Nanobody designs against a Haematobacter tail assembly chaperone

The surface this nanobody covers on the Haematobacter tail assembly chaperone is mostly helical, with neighbouring loops, and mixes aromatic and aliphatic side chains with polar ones. The target sequence may be just one domain of the protein. All structures and binding changes described here are predicted by computation, and none has been observed in an experiment.

Target sequence: MDLRGIKRDTSIAQEGQWVKAVPNFEDAEFLVRGWASPKVLAYRSRLERLAPRKDRNADGSIKEAARMRIVAEVLAGVVLLDWRNIGDGGEPLEYSQELAAKIFADPDFVMFTDAVLWASNQVDAQSFMSEQDEGNS

Starting nanobody: QVQLVESGGGLVQAGDSLRLSCAASGRYSDIEIMGWFRQAPGKERERVASISMWLGITDYADSVKGRFTISRDNAKRTLYLQMNTLKPEDTAVYYCAALVGGITIYWGQGTQVTVSS

A model of the two together, with the target as the first chain:
Amino acid sequence: MDLRGIKRDTSIAQEGQWVKAVPNFEDAEFLVRGWASPKVLAYRSRLERLAPRKDRNADGSIKEAARMRIVAEVLAGVVLLDWRNIGDGGEPLEYSQELAAKIFADPDFVMFTDAVLWASNQVDAQSFMSEQDEGNS
Amino acid sequence: QVQLVESGGGLVQAGDSLRLSCAASGRYSDIEIMGWFRQAPGKERERVASISMWLGITDYADSVKGRFTISRDNAKRTLYLQMNTLKPEDTAVYYCAALVGGITIYWGQGTQVTVSS
Repeated sequence: MDLRGIKRDTSIAQEGQWVKAVPNFEDAEFLVRGWASPKVLAYRSRLERLAPRKDRNADGSIKEAARMRIVAEVLAGVVLLDWRNIGDGGEPLEYSQELAAKIFADPDFVMFTDAVLWASNQVDAQSFMSEQDEGNS
Repeated sequence: QVQLVESGGGLVQAGDSLRLSCAASGRYSDIEIMGWFRQAPGKERERVASISMWLGITDYADSVKGRFTISRDNAKRTLYLQMNTLKPEDTAVYYCAALVGGITIYWGQGTQVTVSS
């Protein structure tokens, strides 16, 4: 078996990538890991395994409200690593994990959550088109 | 292991529609992202559309936005690409791909789409 054609380049997705031109946040930049990256998957899997029975449907799947809480926790904990050009009322807002967690938990800021998810998806999409995958059909 | 088999390609006229299918077998529930890619002769493979299986987020290359739609049927373990208003520049071999476990990418063998003027 030849491993060259089946291996994803995970270096970009694991270390995070700066993403620009994010819809509705065009002046901002986000440093994010991909939602499907190995480190994010490990974090997601832990949170999903720890979900209590009350957060689960009869078939064992996680209820939608609990899924959204998990999304917020994953974004704050392991996906969003930094930002640039984010402000509040004209004042620049310095990145911190604690501040990000508050924003992701606040339904008034769903557009920010959507922006970070979009950026994370861009990182995942780029890993399919890895620079090391040249010549692979 | 995941196996992917594309179908639905063919020769069509500009402006026509075509629907590609990708049947997935094996560890379907472990797939994080599925997508359609294409490679025209002498060009690099490029992403056409993708869908995050967990989040449901779709994404499209600018060249196909508004014309192509990615979708899936989890019960049938099938990924679709509805291609409307086809153009000659859409001519390529189309590949289905799946990312499993955040590390391994599985590819189908490809299906040819040819759009004549």

Numbering runs sequentially along each chain and follows no antibody scheme. Every swap is in the binder, and each design is compared with its parent, the best design so far.

The first design combines S52R and L55F in CDR2, and the predicted effect is strongly negative. In the parent, S52 grazes target W35 and N121, while L55 rests against target W35 and L117. The variant has no reliable pose. Both new side chains are larger, so crowding is plausible, but neither can be singled out. The parent stays.

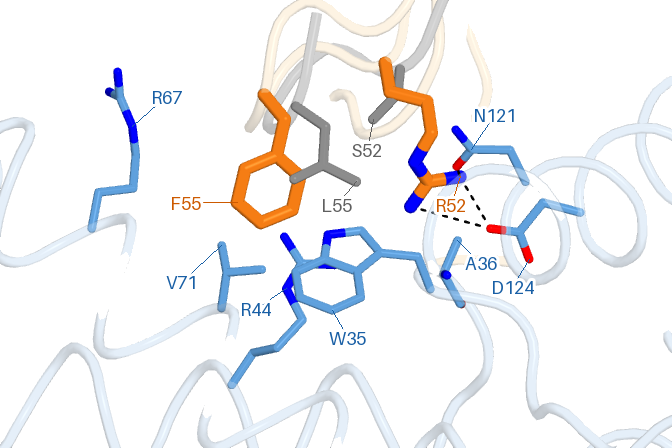
S52R and L55F near target W35, R44, N121 and D124, with old side chains in gray, new ones in orange and target residues in blue. Only one of the repeated predictions is pictured each time, with dashes for its possible hydrogen bonds; the description keeps to bonds found in a majority of the models.

I57L in CDR2 together with L99N in CDR3 is predicted to be highly advantageous. L57 keeps the isoleucine's contact with target N121 and also reaches L117, a good hydrophobic partner. N99 stays on target F128 but leaves R8. The pose shifts, and CDR3 gives up its backbone hydrogen bonds to target I6 and R8. Meanwhile binder T58 gains a backbone hydrogen bond to target N121, binder D59 meets target A125, and binder Y106 meets target N136. The credit cannot be divided between the swaps, and both enter the new parent.

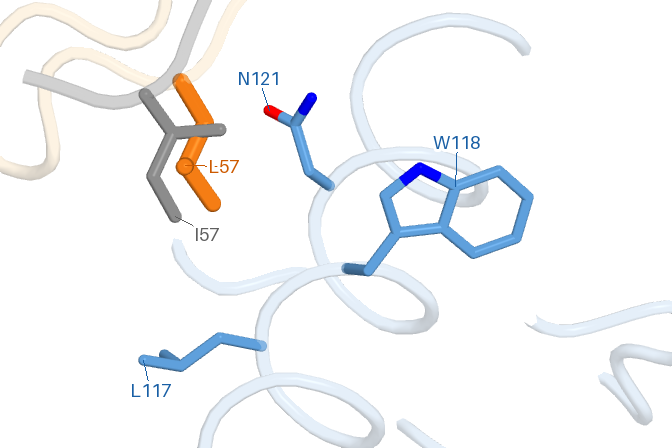
I57L beside target L117, W118 and N121.

Pairing L55I in CDR2 with I105V in CDR3 is expected to hurt badly. V105 still touches target F128, but I55 holds only target W35 and loses L117. The pose moves, undoing the newly gained contacts of binder T58 and D59. Isoleucine branches closer to the backbone than leucine and may fit less well, although the valine could also contribute. Neither is kept.

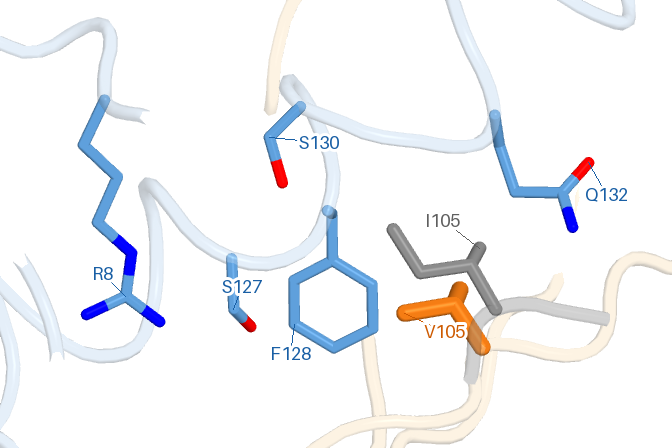
I105V with target R8, S127, F128 and Q132.

I105T alone is predicted to be tolerated, with about no change. Threonine lies against target F128 as isoleucine does. Binder W107 gains contact with target Q132, while binder contacts with target A36 and N136 drop away. Position 105 seems able to take a smaller, more polar side chain, but the parent keeps isoleucine.

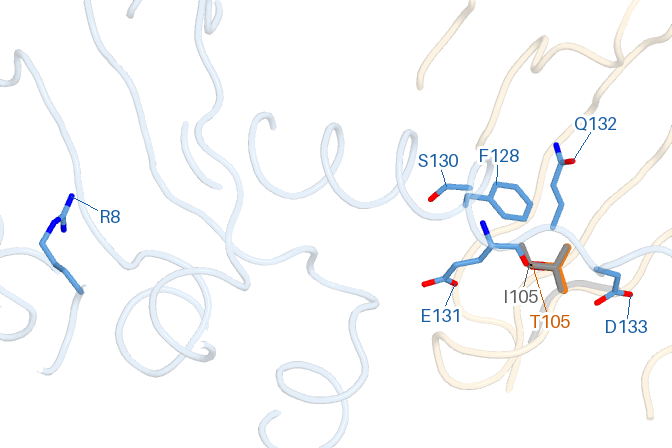
I105T with target F128, S130, Q132 and D133.

L57V is predicted to be severely damaging. The parent's leucine spans target L117 and N121, whereas the valine design finds no dependable pose. Valine is a carbon shorter and may be unable to bridge the two. Leucine stays.

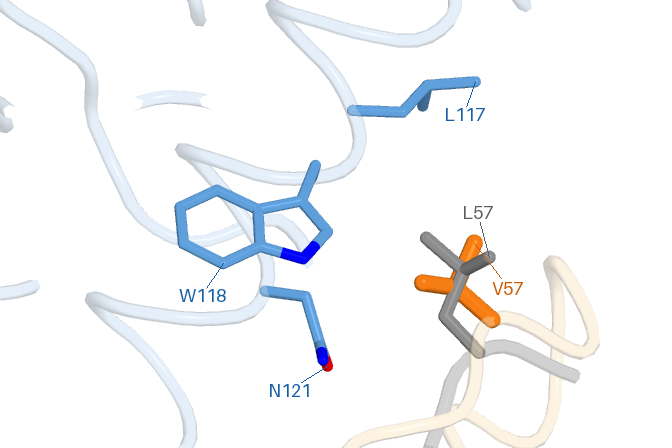
L57V beside target L117, W118 and N121.

For I33L in CDR1, the predicted effect is positive. Both side chains sit against target A36, D124 and F128, so the contacts do not explain the gain. Leucine may simply settle into the same space more comfortably. This design becomes the parent.

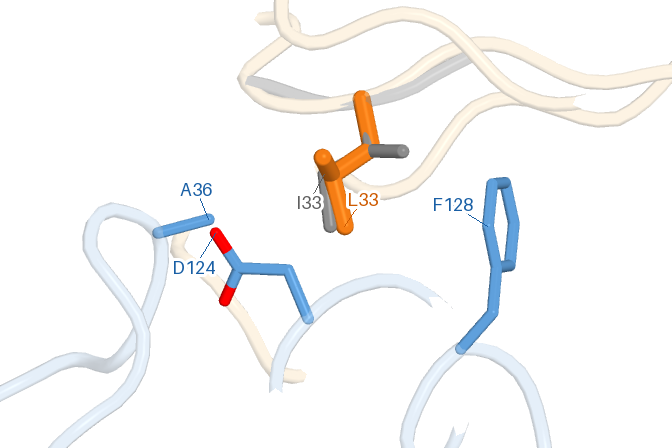
I33L among target A36, D124 and F128.

The CDR3 pair N99M and G101W is predicted to be very harmful. In the parent, N99 lies on target F128 and G101 only brushes target A36, P38 and L41. No trustworthy pose emerges for the variant. A tryptophan in place of glycine could crowd the surface or distort the loop, but the methionine may share the blame. Both are dropped.

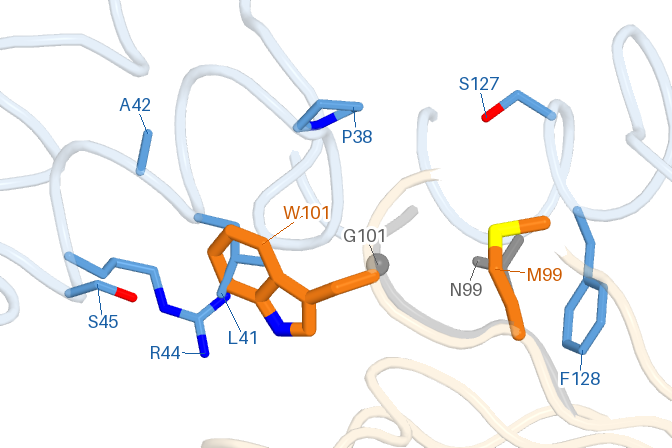
N99M and G101W laid onto the earlier design's pose, near target P38, L41, R44 and F128.

G102A, also in CDR3, is expected to hurt. The glycine scarcely touches target A36 and P38. Alanine's methyl group does press on P38, but binder I103 loses that same partner and binder L33 loses target A36. Binder R47 also moves from target A125 to M129. The new contact appears to come at the expense of existing ones, and glycine stays.

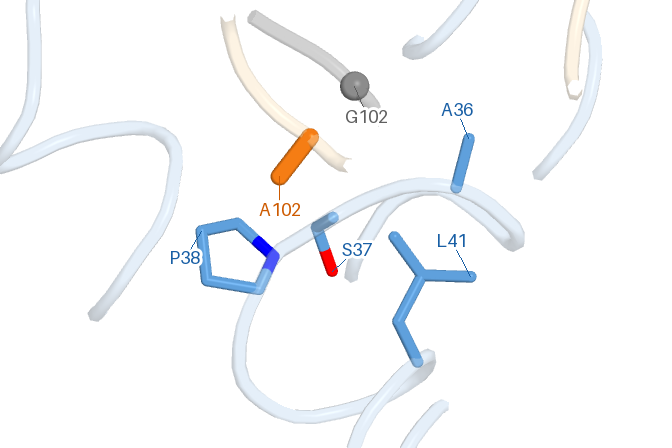
G102A next to target A36, S37, P38 and L41.

With G102S and I103V together, the predicted effect is negative. S102 reaches target S37 and P38, while V103 loses the isoleucine's hold on P38 and has no steady partner. Binder L33 again leaves target A36. The resemblance to G102A suggests that the loop has little room for a side chain at 102, though this pair cannot establish it. The parent is unchanged.

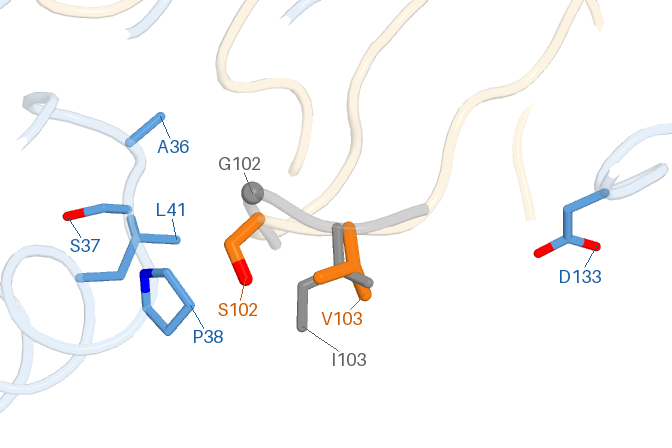
G102S and I103V near target A36, S37, P38 and D133.

I105T, now on the parent carrying L33, is predicted to be harmless and leaves the result about level. Here I105 contacts target F128 and forms a backbone hydrogen bond with target G135, whereas T105 only skims target F128, E131 and N136. The looser fit seems to cost little, but the swap is not carried forward.

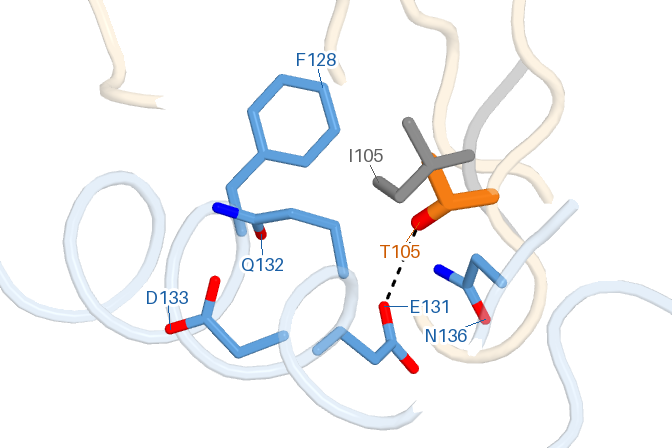
I105T with target F128, E131, D133 and N136.

N99A is predicted to be damaging. Alanine touches target F128 just as asparagine does, so the contacts leave the loss unexplained. Asparagine's larger, polar side chain may fill the site better or help shape CDR3. It is retained.

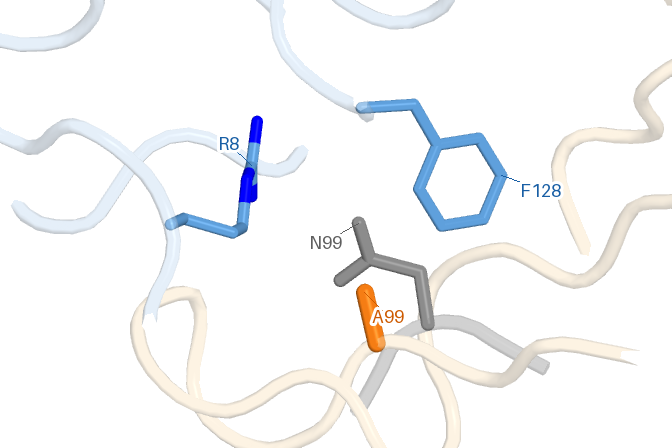
N99A with target R8 and F128.

L55N is expected to hurt a great deal. Asparagine forms a hydrogen bond to target N121 but abandons the leucine's packing against target W35 and L117. Next door, binder W54 loses its hydrogen bonds to target E48 and R67, and binder L33 leaves target A36. A polar contact appears to be poor compensation for uncovering this hydrophobic patch. The swap is set aside.

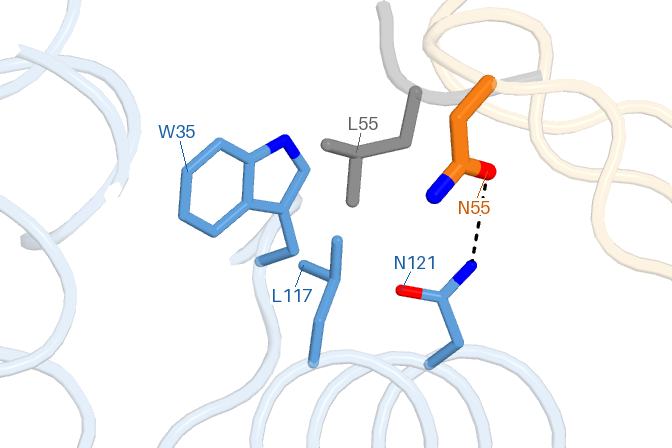
L55N beside target W35, L117 and N121.

For L55Y, the predicted effect is strongly negative. Tyrosine keeps target L117 but loses W35. Binder W54 loses its hydrogen bond to target E48, and binder L33 and R47 slip off target A36 and A125, respectively. Taken with the other variants at 55, this suggests that leucine's shape matters as well as its hydrophobicity. The parent stands.

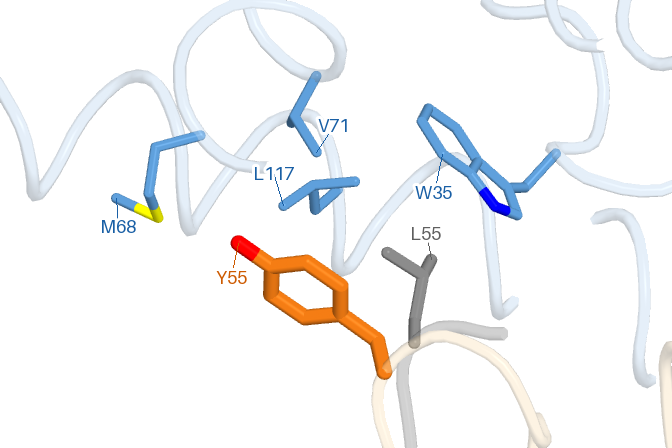
L55Y among target W35, M68, V71 and L117.

S52N in CDR2 is predicted to be helpful. Serine lightly touches target W35 and N121, and asparagine extends that light contact to target A36 and D124. No firm new interaction accounts for the gain, although a modestly larger polar group may fill this partly polar gap better. N52 joins the parent.

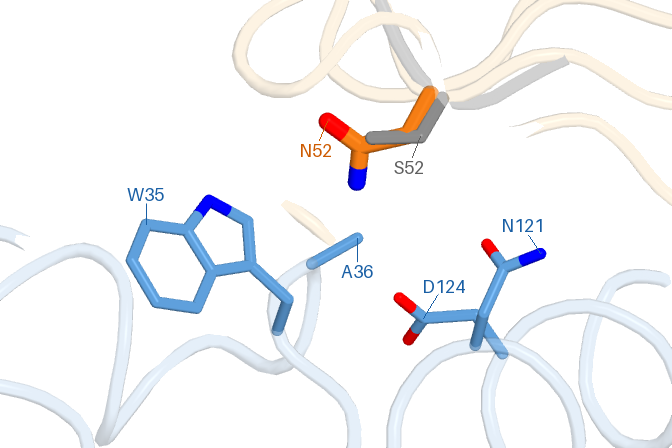
S52N among target W35, A36, N121 and D124.

L33F is predicted to be harmful. The ring keeps target D124 and F128 and adds N121 and A125, but loses A36. The pose shifts, separating binder R47 from target A125, including its hydrogen bond to that backbone, and binder S50 from target F128. The extra bulk probably displaces useful neighbours, and leucine remains.

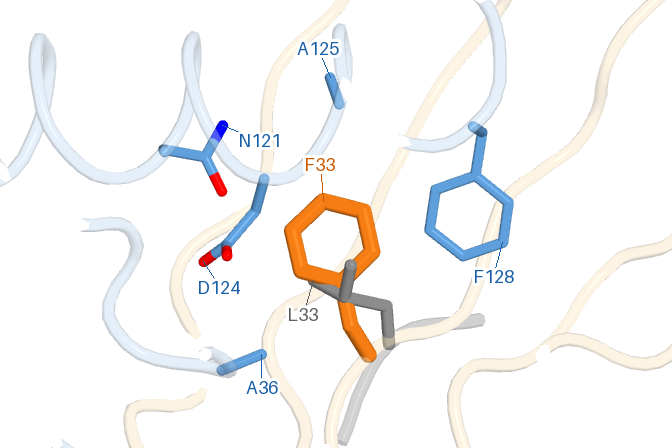
L33F among target A36, N121, D124, A125 and F128.

I103V by itself is predicted to be tolerated, with essentially no change. I103 rests on target P38 and makes a backbone hydrogen bond with target D133, while V103 only grazes target P38 and Q132. This points toward serine as the likelier problem in the earlier G102S and I103V pair, though the parent has changed since then. Isoleucine is kept.

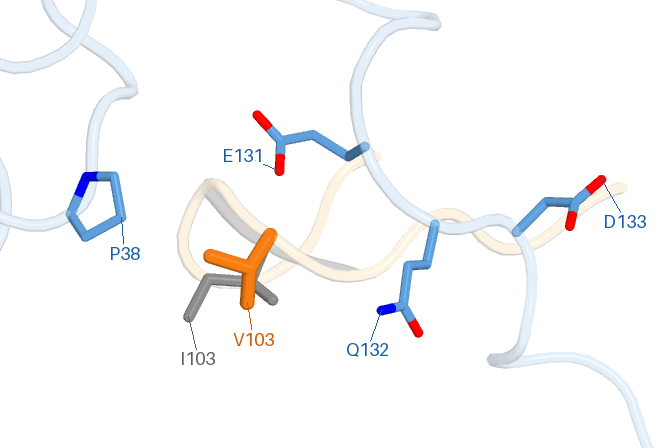
I103V near target P38, E131, Q132 and D133.

The best design overall carries I33L, S52N, I57L and L99N. It is predicted to bind far better than the starting nanobody, and its modelled interface is a confident one.

Final nanobody: QVQLVESGGGLVQAGDSLRLSCAASGRYSDIELMGWFRQAPGKERERVASINMWLGLTDYADSVKGRFTISRDNAKRTLYLQMNTLKPEDTAVYYCAANVGGITIYWGQGTQVTVSS

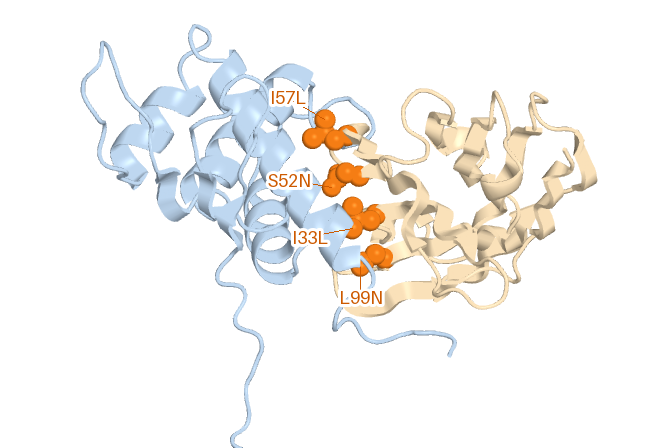
The whole final complex, with the target in pale blue, the binder in pale orange and side chains that differ from the start as orange spheres.

The predictions favor a binder that covers two hydrophobic areas with closely fitting side chains. At target W35 and L117, they favor leucine at binder 55 and 57, with asparagine nearby at 52. Around target F128, they favor leucine at binder 33 and asparagine at 99, supported by binder F37, S50 and A97. Binder W54, which lies against target W35, R44, I70 and V71 and hydrogen-bonds to E48 and R67, is never varied, so its importance is inferred from contacts alone. The same holds for the salt bridge from binder E32 to target R44 and the hydrogen bond from binder D59 to target Q122.

In CDR3, the predictions favor glycine at 102 and accept valine at 103 or threonine at 105. They disfavor polar or aromatic replacements at 55, a shorter side chain at 57 or 99, and phenylalanine at 33. The paired swaps also suggest caution with large residues at 52 and 101.